# Minibinder design against ABC-three component system middle component 6

The target is ABC-three component system middle component 6 from Coprobacillaceae, possibly a single domain of it.

Target sequence: MILSNNSNPKNSLYFIGGIILTLMKKKEEYDYLELYTELRNNHNISFQLYNYVLDWLYLISAIKFDEKEGVIKCL

Starting minibinder: SNKKLELKKKKLEFKKKLIKSIKEKFKDESADEIKEEIYEDYEELQKEIDDIYEEDKDSSDEEEAEELYDSMKFIAELFLEELLSILDEIEQ

Predicted starting complex, target first:
């Protein structure tokens, strides 16, 4: 499927990406590690999966990165 | 600036993979058939997002469930637009 992944819906890029974007609506900018820390408060995802989803969100133009320290900005 | 360059390379490689995947479909399908498949996949994704919302609203704060729903829909729409844009580029 071009638009869907082949895994559990709650492990999907859309679900995890949705959680990340929802967190980012509450604060204009997040430090890279700060965002992961806040995500871990309510969700048990690995750091590797977090990075993969962040890269994917960037690839579809849902987020941007600051060049200095990976500060994340929402579009 | 090295991180920005690396991310731009990743974005370009991602787009190249999508273009390649769509071009492979043109061997057996018309543009209209490919577009129909994209919309069918989008409809399946919408149903999955709806199911997540229905499950989430029963077990969490309604406002948070709606924000997550909106965020997932936004992401799905962005990806759909990217796929359709690539399809249009290939047709030209």
């Amino acid at each position: 499927m071009i638009l869907s992944n082949n895994s559990n819906p709650k492990n999907s890029l859309y679900f995890i990406g949705g959680i990340i974007l929802t967190l980012m609506k509450k604060k204009e900018e997040y430090d890279y590690l700060e965002l992961y820390t806040e995500l871990r408060n309510n969700h048990n995802i690995s750091f590797q999966l977090y990075n993969y989803v962040l890269d994917w969100l960037y690839l579809i133009s849902a987020i941007k990165f600051d060049e200095k320290e990976g500060v994340i900005k929402c579009l | 600036s090295n991180k920005k360059l690396e991310l731009k390379k990743k974005k370009l490689e991602f787009k190249k993979k999508l273009i390649k995947s769509i071009k492979e479909k043109f061997k057996d399908e018309s543009a209209d058939e490919i577009k129909e498949e994209i919309y069918e996949d989008y409809e399946e994704l919408q149903k999955e997002i709806d199911d997540i919302y229905e499950e989430d609203k029963d077990s969490s704060d309604e406002e948070e469930a709606e924000e997550l729903y909106d965020s997932m829909k936004f992401i799905a729409e962005l990806f759909l637009e990217e796929l359709l844009s690539i399809l249009d580029e290939i047709e030209q």

All structures here are predicted, and every effect on binding is estimated from those models rather than measured.

## 1. Lys16→Glu and Ile75→Leu

Binder Lys16 has no stable target contact, while Ile75, on the third helix, lies against target Tyr14, Gly17, Leu21, Trp56 and Leu57. Predicted binding is unchanged, and the starting design stays. Glu16 remains out of contact, and Leu75 trades target Tyr14 for Ile60, apparently filling this hydrophobic site about as well.

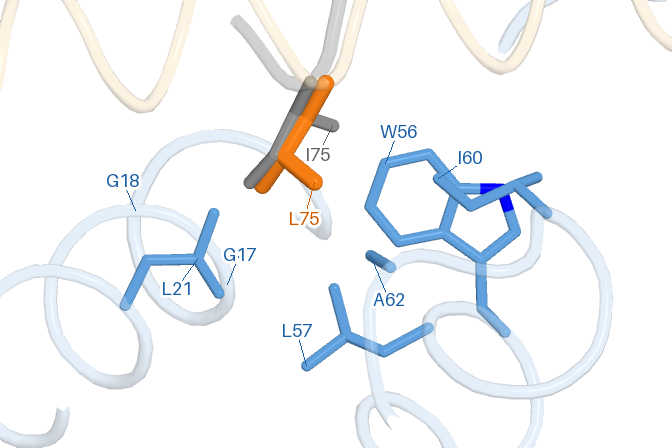
Binder Ile75→Leu near target Gly17, Leu21, Trp56, Leu57 and Ile60, with the old side chain gray, the new one orange and target residues blue. The close-ups each come from a single predicted structure, whose polar contacts are dashed; a bond that most other predictions lack is treated as absent in the text.

## 2. Ser1→Tyr and Ile75→Phe

Binder Ser1 only grazes target Glu67, and Ile75 occupies the site around target Leu21 and Trp56. Predicted affinity falls sharply. Tyr1 finds no lasting partner. Phe75 reaches target Leu13 and Ile60 but leaves Leu21, and nearby binder Ala76 and Leu78 lose contacts. The ring may be too bulky, although neither mutation is tested alone.

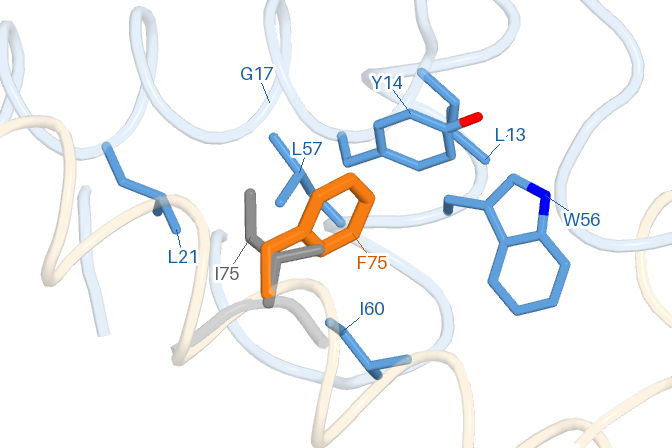
Binder Ile75→Phe among target Leu13, Tyr14, Leu21, Trp56 and Ile60.

## 3. Ile75→Leu

Binder Ile75, in the hydrophobic site beside target Tyr14, now changes by itself. The mutant matches the starting design in predicted binding and is not kept. Leucine again exchanges target Tyr14 for Ile60, and binder Ser71 again loses its hydrogen bond to target Thr22 while gaining Leu21. These shifts seem to cancel.

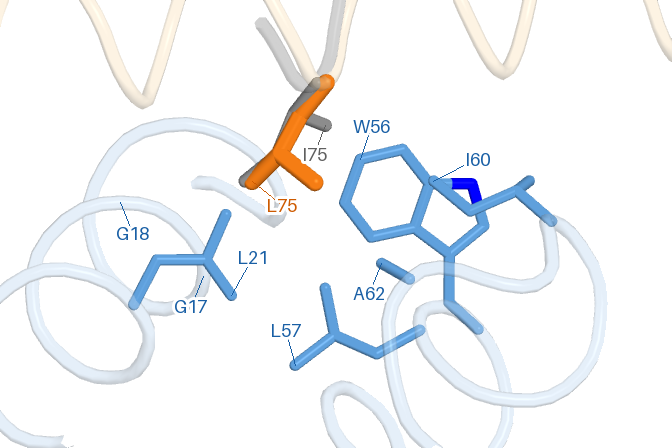
Binder Ile75→Leu with target Gly17, Leu21, Trp56, Leu57 and Ile60.

## 4. Leu7→Ile

On the binder's first helix, Leu7 rests against target Tyr58 and Phe65. Predicted binding is weaker. Ile7 keeps only Tyr58, probably because branching close to the backbone shortens its reach toward Phe65.

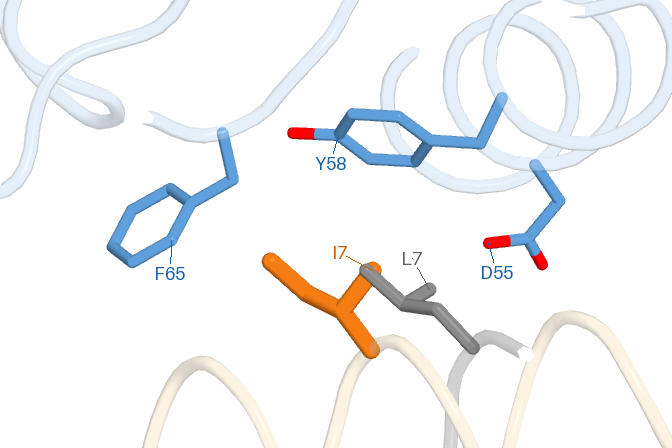
Binder Leu7→Ile beside target Tyr58 and Phe65.

## 5. Phe79→Glu

Binder Phe79, on the third helix, covers target Ile2, Leu3 and Ile60. Predicted affinity holds level, and the mutation is not adopted. Glu79 turns to target Trp56 and Tyr14, accepting a hydrogen bond from the latter. That bond may offset the lost hydrophobic contacts.

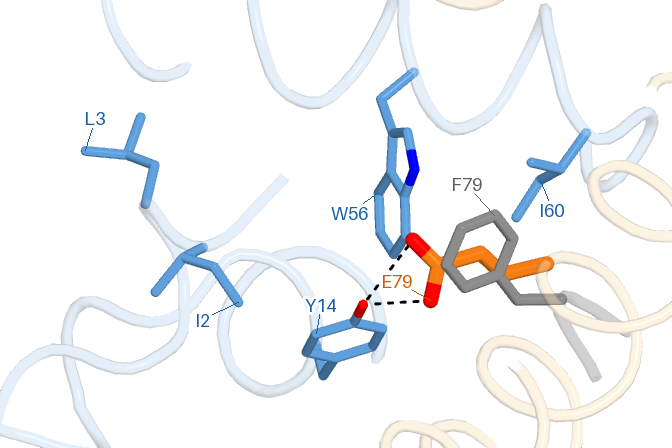
Binder Phe79→Glu with target Ile2, Leu3, Tyr14, Trp56 and Ile60.

## 6. Lys8→Val and Lys10→Leu

In the binder's first helix, Lys8 brushes target Tyr58 and Lys10 forms a salt bridge with target Asp55. The pair of mutations is expected to reduce affinity. Val8 has no stable contact, and Leu10 sits against Asp55 without balancing its charge. The missing salt bridge is a plausible cause, but Val8 may contribute.

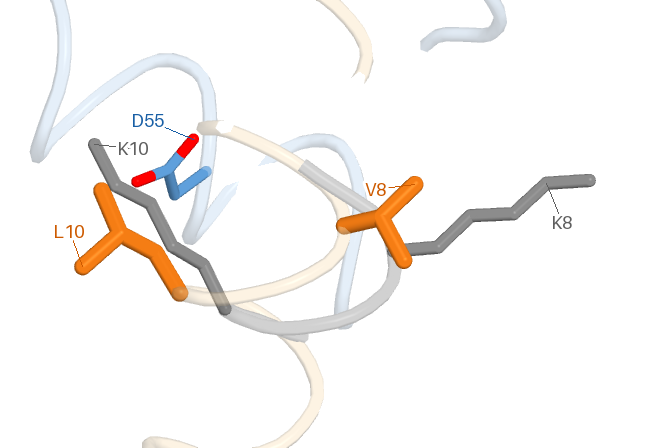
Binder Lys10→Leu and Lys8→Val with target Asp55, the old binder overlaid on the new pose.

## 7. Lys25→Met

Binder Lys25, on the first helix, leans against target Ile2. Predicted binding is reduced. Met25 still touches Ile2, while binder Ile75 loses target Trp56 and binder Leu78 gains target Ile60. These contacts do not clearly explain the decline.

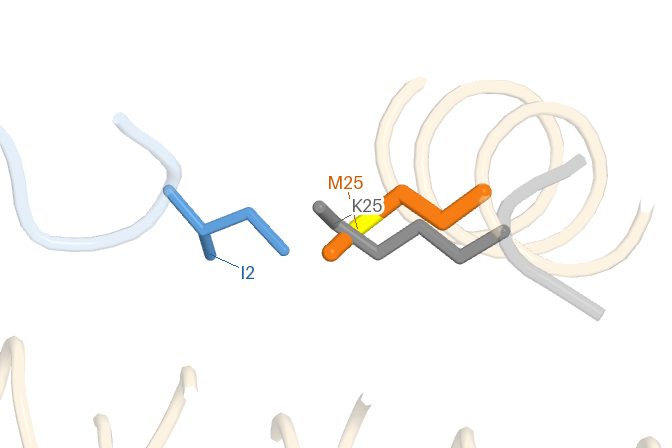
Binder Lys25→Met next to target Ile2.

## 8. Tyr42→Leu and Ser71→Thr

Binder Tyr42, on the second helix, touches target Leu3. Ser71, on the third, lies over target Gly18 and hydrogen-bonds to Thr22. Predicted affinity falls. Leu42 is out of contact, and Thr71 gains target Leu21 but lacks the hydrogen bond. The first helix also loses its hold on target Phe65 and its salt bridge to Asp55, so the cost may be spread across the interface.

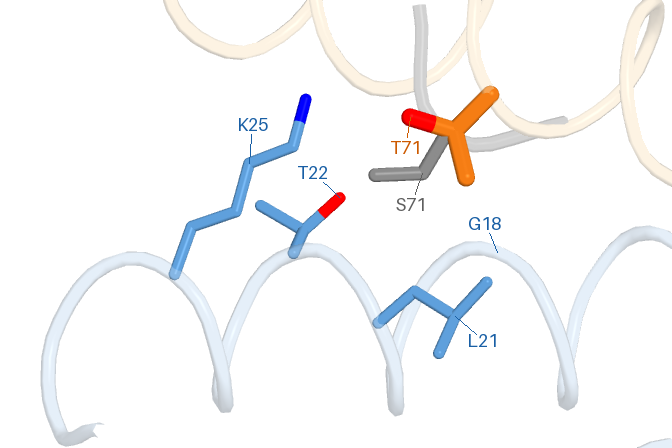
Binder Ser71→Thr near target Gly18, Leu21 and Thr22.

## 9. Lys25→Leu

Binder Lys25, the neighbor of target Ile2, receives a branched hydrophobic side chain. This mutant is predicted to bind more weakly. Leu25 scarcely reaches Ile2, and binder Ile75 again loses target Trp56. With both methionine and leucine falling short, the lysine's charge may help in a way its contacts do not reveal.

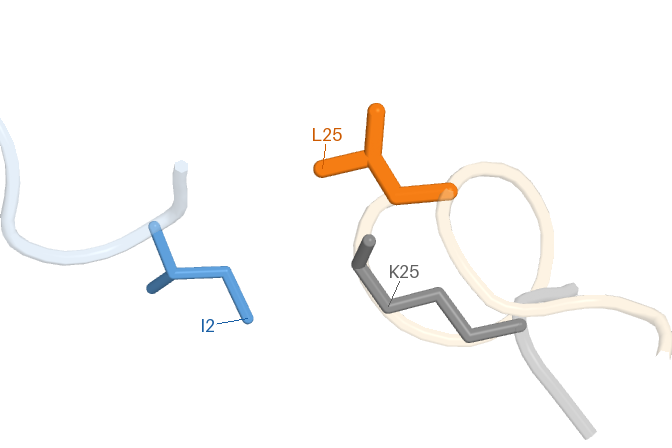
Binder Lys25→Leu near target Ile2, the old binder overlaid on the new pose.

## 10. Leu7→Arg and Ser71→Asn

Binder Leu7 spans target Tyr58 and Phe65, and Ser71 meets target Gly18 and Thr22. Predicted binding is improved, and this mutant, carrying both mutations, becomes the best design so far.

Arg7 keeps both aromatic partners and adds a salt bridge to target Glu69. Its long stem can plausibly do leucine's job while its tip reaches the acid. Asn71 retains Gly18 and the hydrogen bond to Thr22 and also touches target Leu21. Either mutation, or both, could account for the gain.

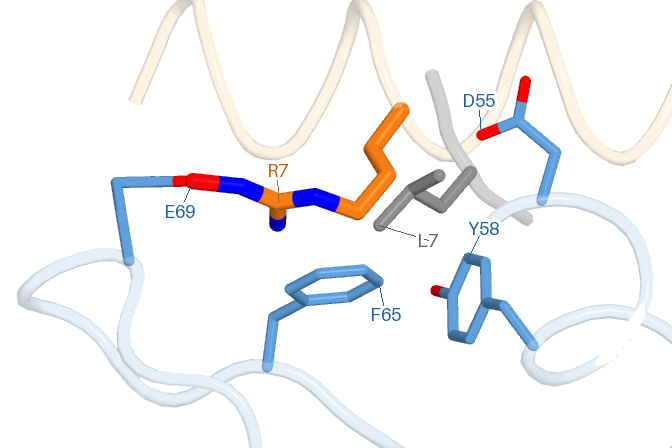
Binder Leu7→Arg with target Tyr58, Phe65 and Glu69.

## 11. Glu64→Gly and Ile75→Met

Binder Glu64 makes only glancing contact with target Thr22, while Ile75 fills its hydrophobic site further along the third helix. Predicted binding is weaker than in the best design so far. Gly64 has no stable contact, Met75 loses target Tyr14 and Trp56, and binder Arg7 loses its salt bridge. Flexible methionine may fit less snugly, or glycine may loosen the helix.

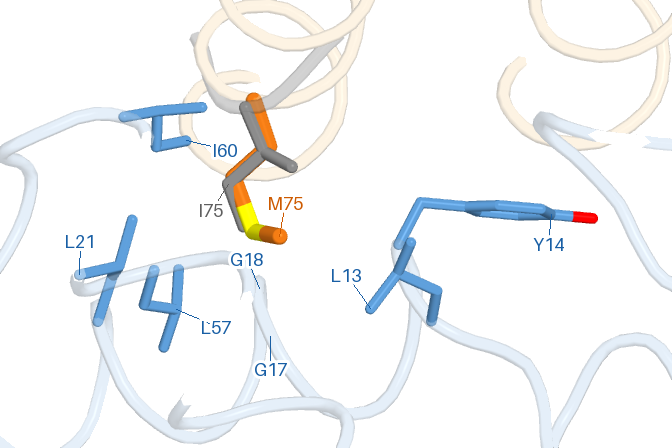
Binder Ile75→Met among target Tyr14, Gly17, Leu21 and Leu57.

## 12. Phe14→Asn and Leu78→Val

In the best design so far, binder Phe14 on the first helix contacts target Tyr52, Trp56 and Leu59, and Leu78 on the third contacts target Ile60 and Ala62. Predicted affinity drops. Asn14 retains only Trp56, and Val78 only Ile60. Both side chains are smaller and one is polar, which probably leaves hydrophobic target surface poorly covered.

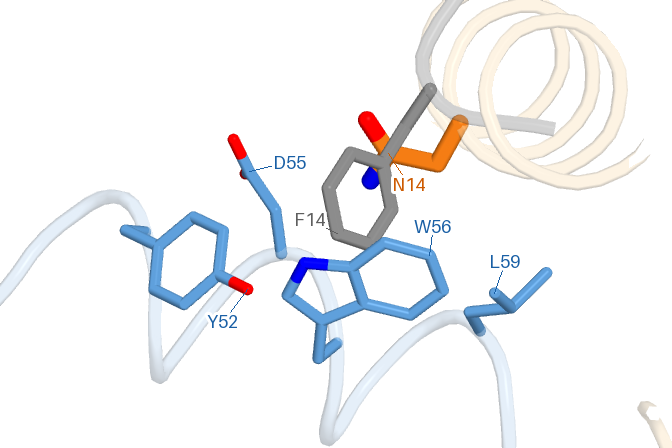
Binder Phe14→Asn near target Tyr52, Trp56 and Leu59.

## 13. Arg7→Asn and Met72→Phe

Binder Arg7 engages target Tyr58, Phe65 and Glu69, while Met72, on the third helix, lies on target Tyr14 and Phe15. Predicted binding is greatly reduced.

Asn7 hydrogen-bonds to Tyr58 and the backbone of Phe65, but loses the packing against Phe65 and the salt bridge. Phe72 leaves Tyr14 for target Gly18 and Ile19, keeping Phe15. Binder Lys10 also loses its salt bridge, and binder Glu6 comes close to the similarly charged target Glu67. The new hydrogen bonds seem poor compensation, though the two mutations cannot be judged separately.

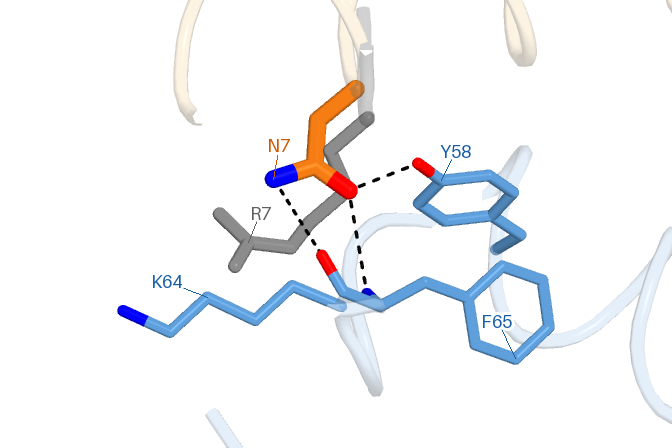
Binder Arg7→Asn with target Tyr58 and Phe65, the old binder overlaid on the new pose.

## 14. Phe14→Met

Binder Phe14 sets its ring against target Tyr52, Trp56 and Leu59. Predicted affinity rises, so Met14 joins Arg7 and Asn71 in the best design so far.

Met14 keeps Trp56 and Leu59 and touches target Asp55 instead of Tyr52. Binder Leu18 now reaches Trp56, binder Glu82 meets Leu59, and binder Lys4 forms a salt bridge with target Glu67, although some contacts elsewhere lapse. A slimmer side chain that is still long and hydrophobic may let the first helix settle more favorably.

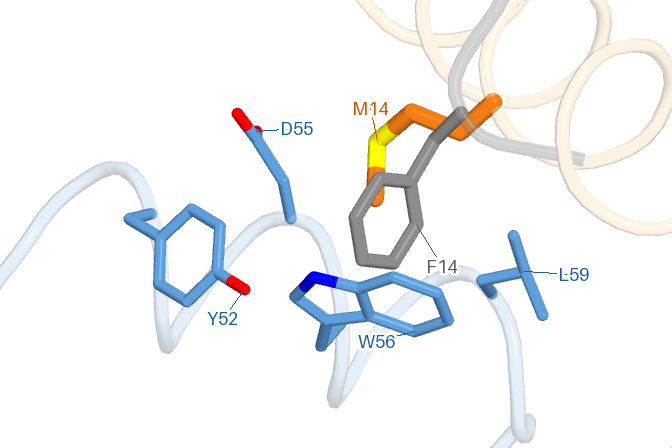
Binder Phe14→Met with target Tyr52, Asp55, Trp56 and Leu59.

## 15. Met72→Ile and Ile75→His

Binder Met72 covers target Tyr14 and Phe15, and Ile75, one turn away, meets target Tyr14, Gly17, Leu21 and Leu57. Predicted binding is far weaker. The model gives no reliable placement of the binder, so new contacts cannot be assigned. A polar ring in the hydrophobic site is a likely problem, and the shorter, branched Ile72 may add to it.

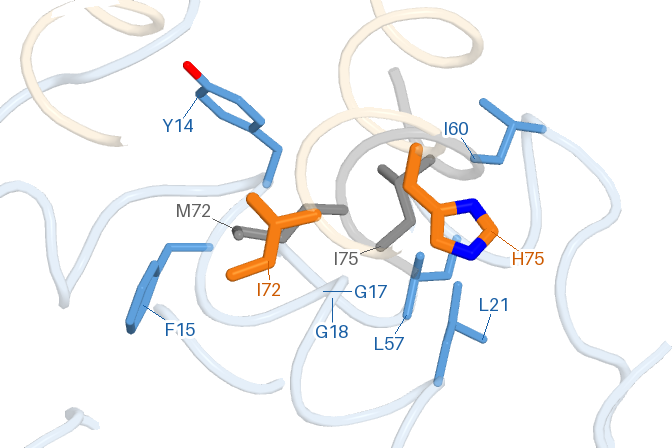
Binder Ile75→His and Met72→Ile with target Tyr14, Phe15, Leu21 and Leu57.

## 16. Lys10→Arg

Binder Lys10 pairs its charge with target Asp55. Predicted binding is essentially unchanged, and lysine stays. Arg10 preserves the salt bridge and also lies against Asp55, suggesting that either positive side chain serves here.

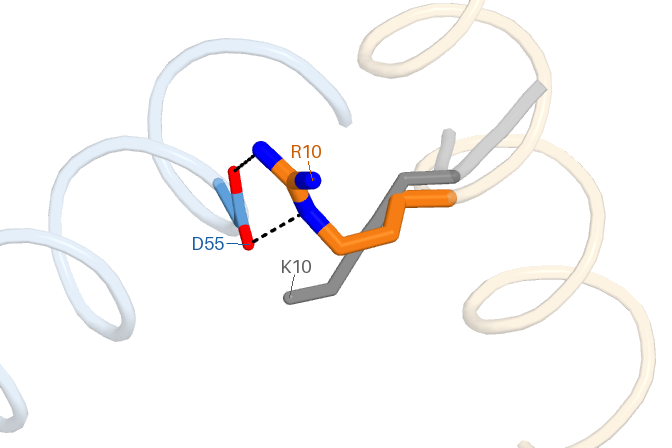
Binder Lys10→Arg opposite target Asp55.

## 17. Lys11→Phe and Asp56→Glu

Binder Lys11, on the first helix, runs along target Tyr58 and Leu59. Binder Asp56, on the second, forms a salt bridge with target Lys10. Together the mutations lower predicted affinity. Phe11 and Glu56 both keep their predecessors' partners, so the contacts leave this result unexplained.

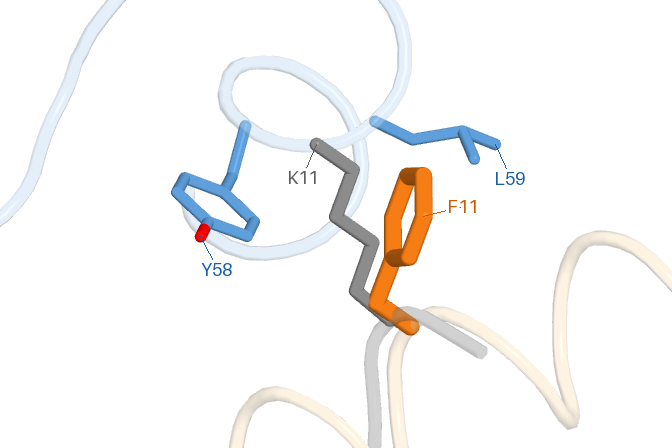
Binder Lys11→Phe against target Tyr58 and Leu59.

## 18. Leu45→Thr and Ile75→Leu

Binder Leu45, on the second helix, and Ile75 both touch target Tyr14, with Ile75 also meeting Gly17, Leu21 and Leu57. Predicted binding stays about the same, and neither mutation is carried forward. Thr45 still reaches Tyr14, while Leu75 swaps it for target Trp56. Leucine again appears to be an even substitute.

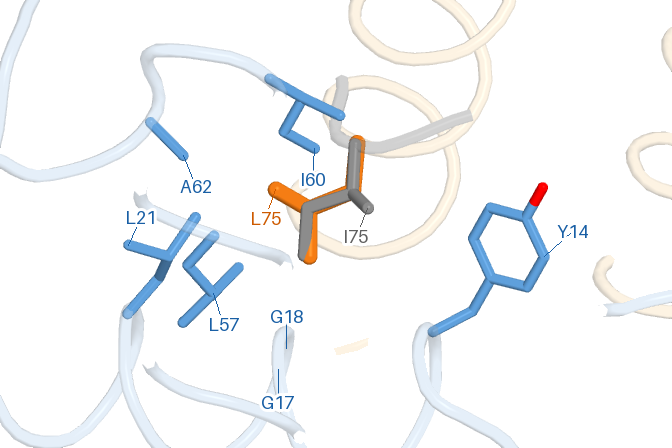
Binder Ile75→Leu near target Tyr14, Gly17, Leu21 and Leu57.

## The final design and what this target wants

The best design overall is mutant 14, which carries Leu7→Arg, Phe14→Met and Ser71→Asn. Its interface is confidently modelled, and its predicted binding is much stronger than the starting design's.

Final sequence: SNKKLERKKKKLEMKKKLIKSIKEKFKDESADEIKEEIYEDYEELQKEIDDIYEEDKDSSDEEEAEELYDNMKFIAELFLEELLSILDEIEQ

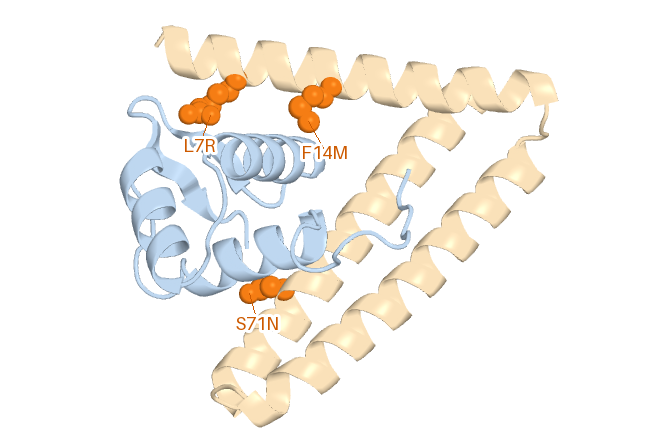
The whole final complex, with the target pale blue, the binder pale orange and the side chains that differ from the start as orange spheres.

On the binder's third helix, the predictions favor aliphatic side chains against the target surface running from Tyr14 to Leu21 and on to Leu57 and Ile60. Position 75 takes isoleucine or leucine, supported by Met72 and Leu78, while Asn71 supplies a hydrogen bond to target Thr22. Position 79 is more tolerant, accepting phenylalanine or glutamate.

On the first helix, they favor methionine at 14 against target Trp56 and Leu59, a positive charge at 10 opposite target Asp55, and a side chain at 7 that can lie against target Phe65. Arg7 ends up against target Tyr32 and Phe65 without its earlier salt bridge to Glu69, so reach may matter more than that pairing.

The predictions argue against isoleucine at binder position 7 and against methionine or leucine in place of binder Lys25. They also caution against rings or methionine at 75, replacing Met72, small polar residues at 7 or 14, and removing the charge at 10, though each of these warnings comes from mutants with a second mutation.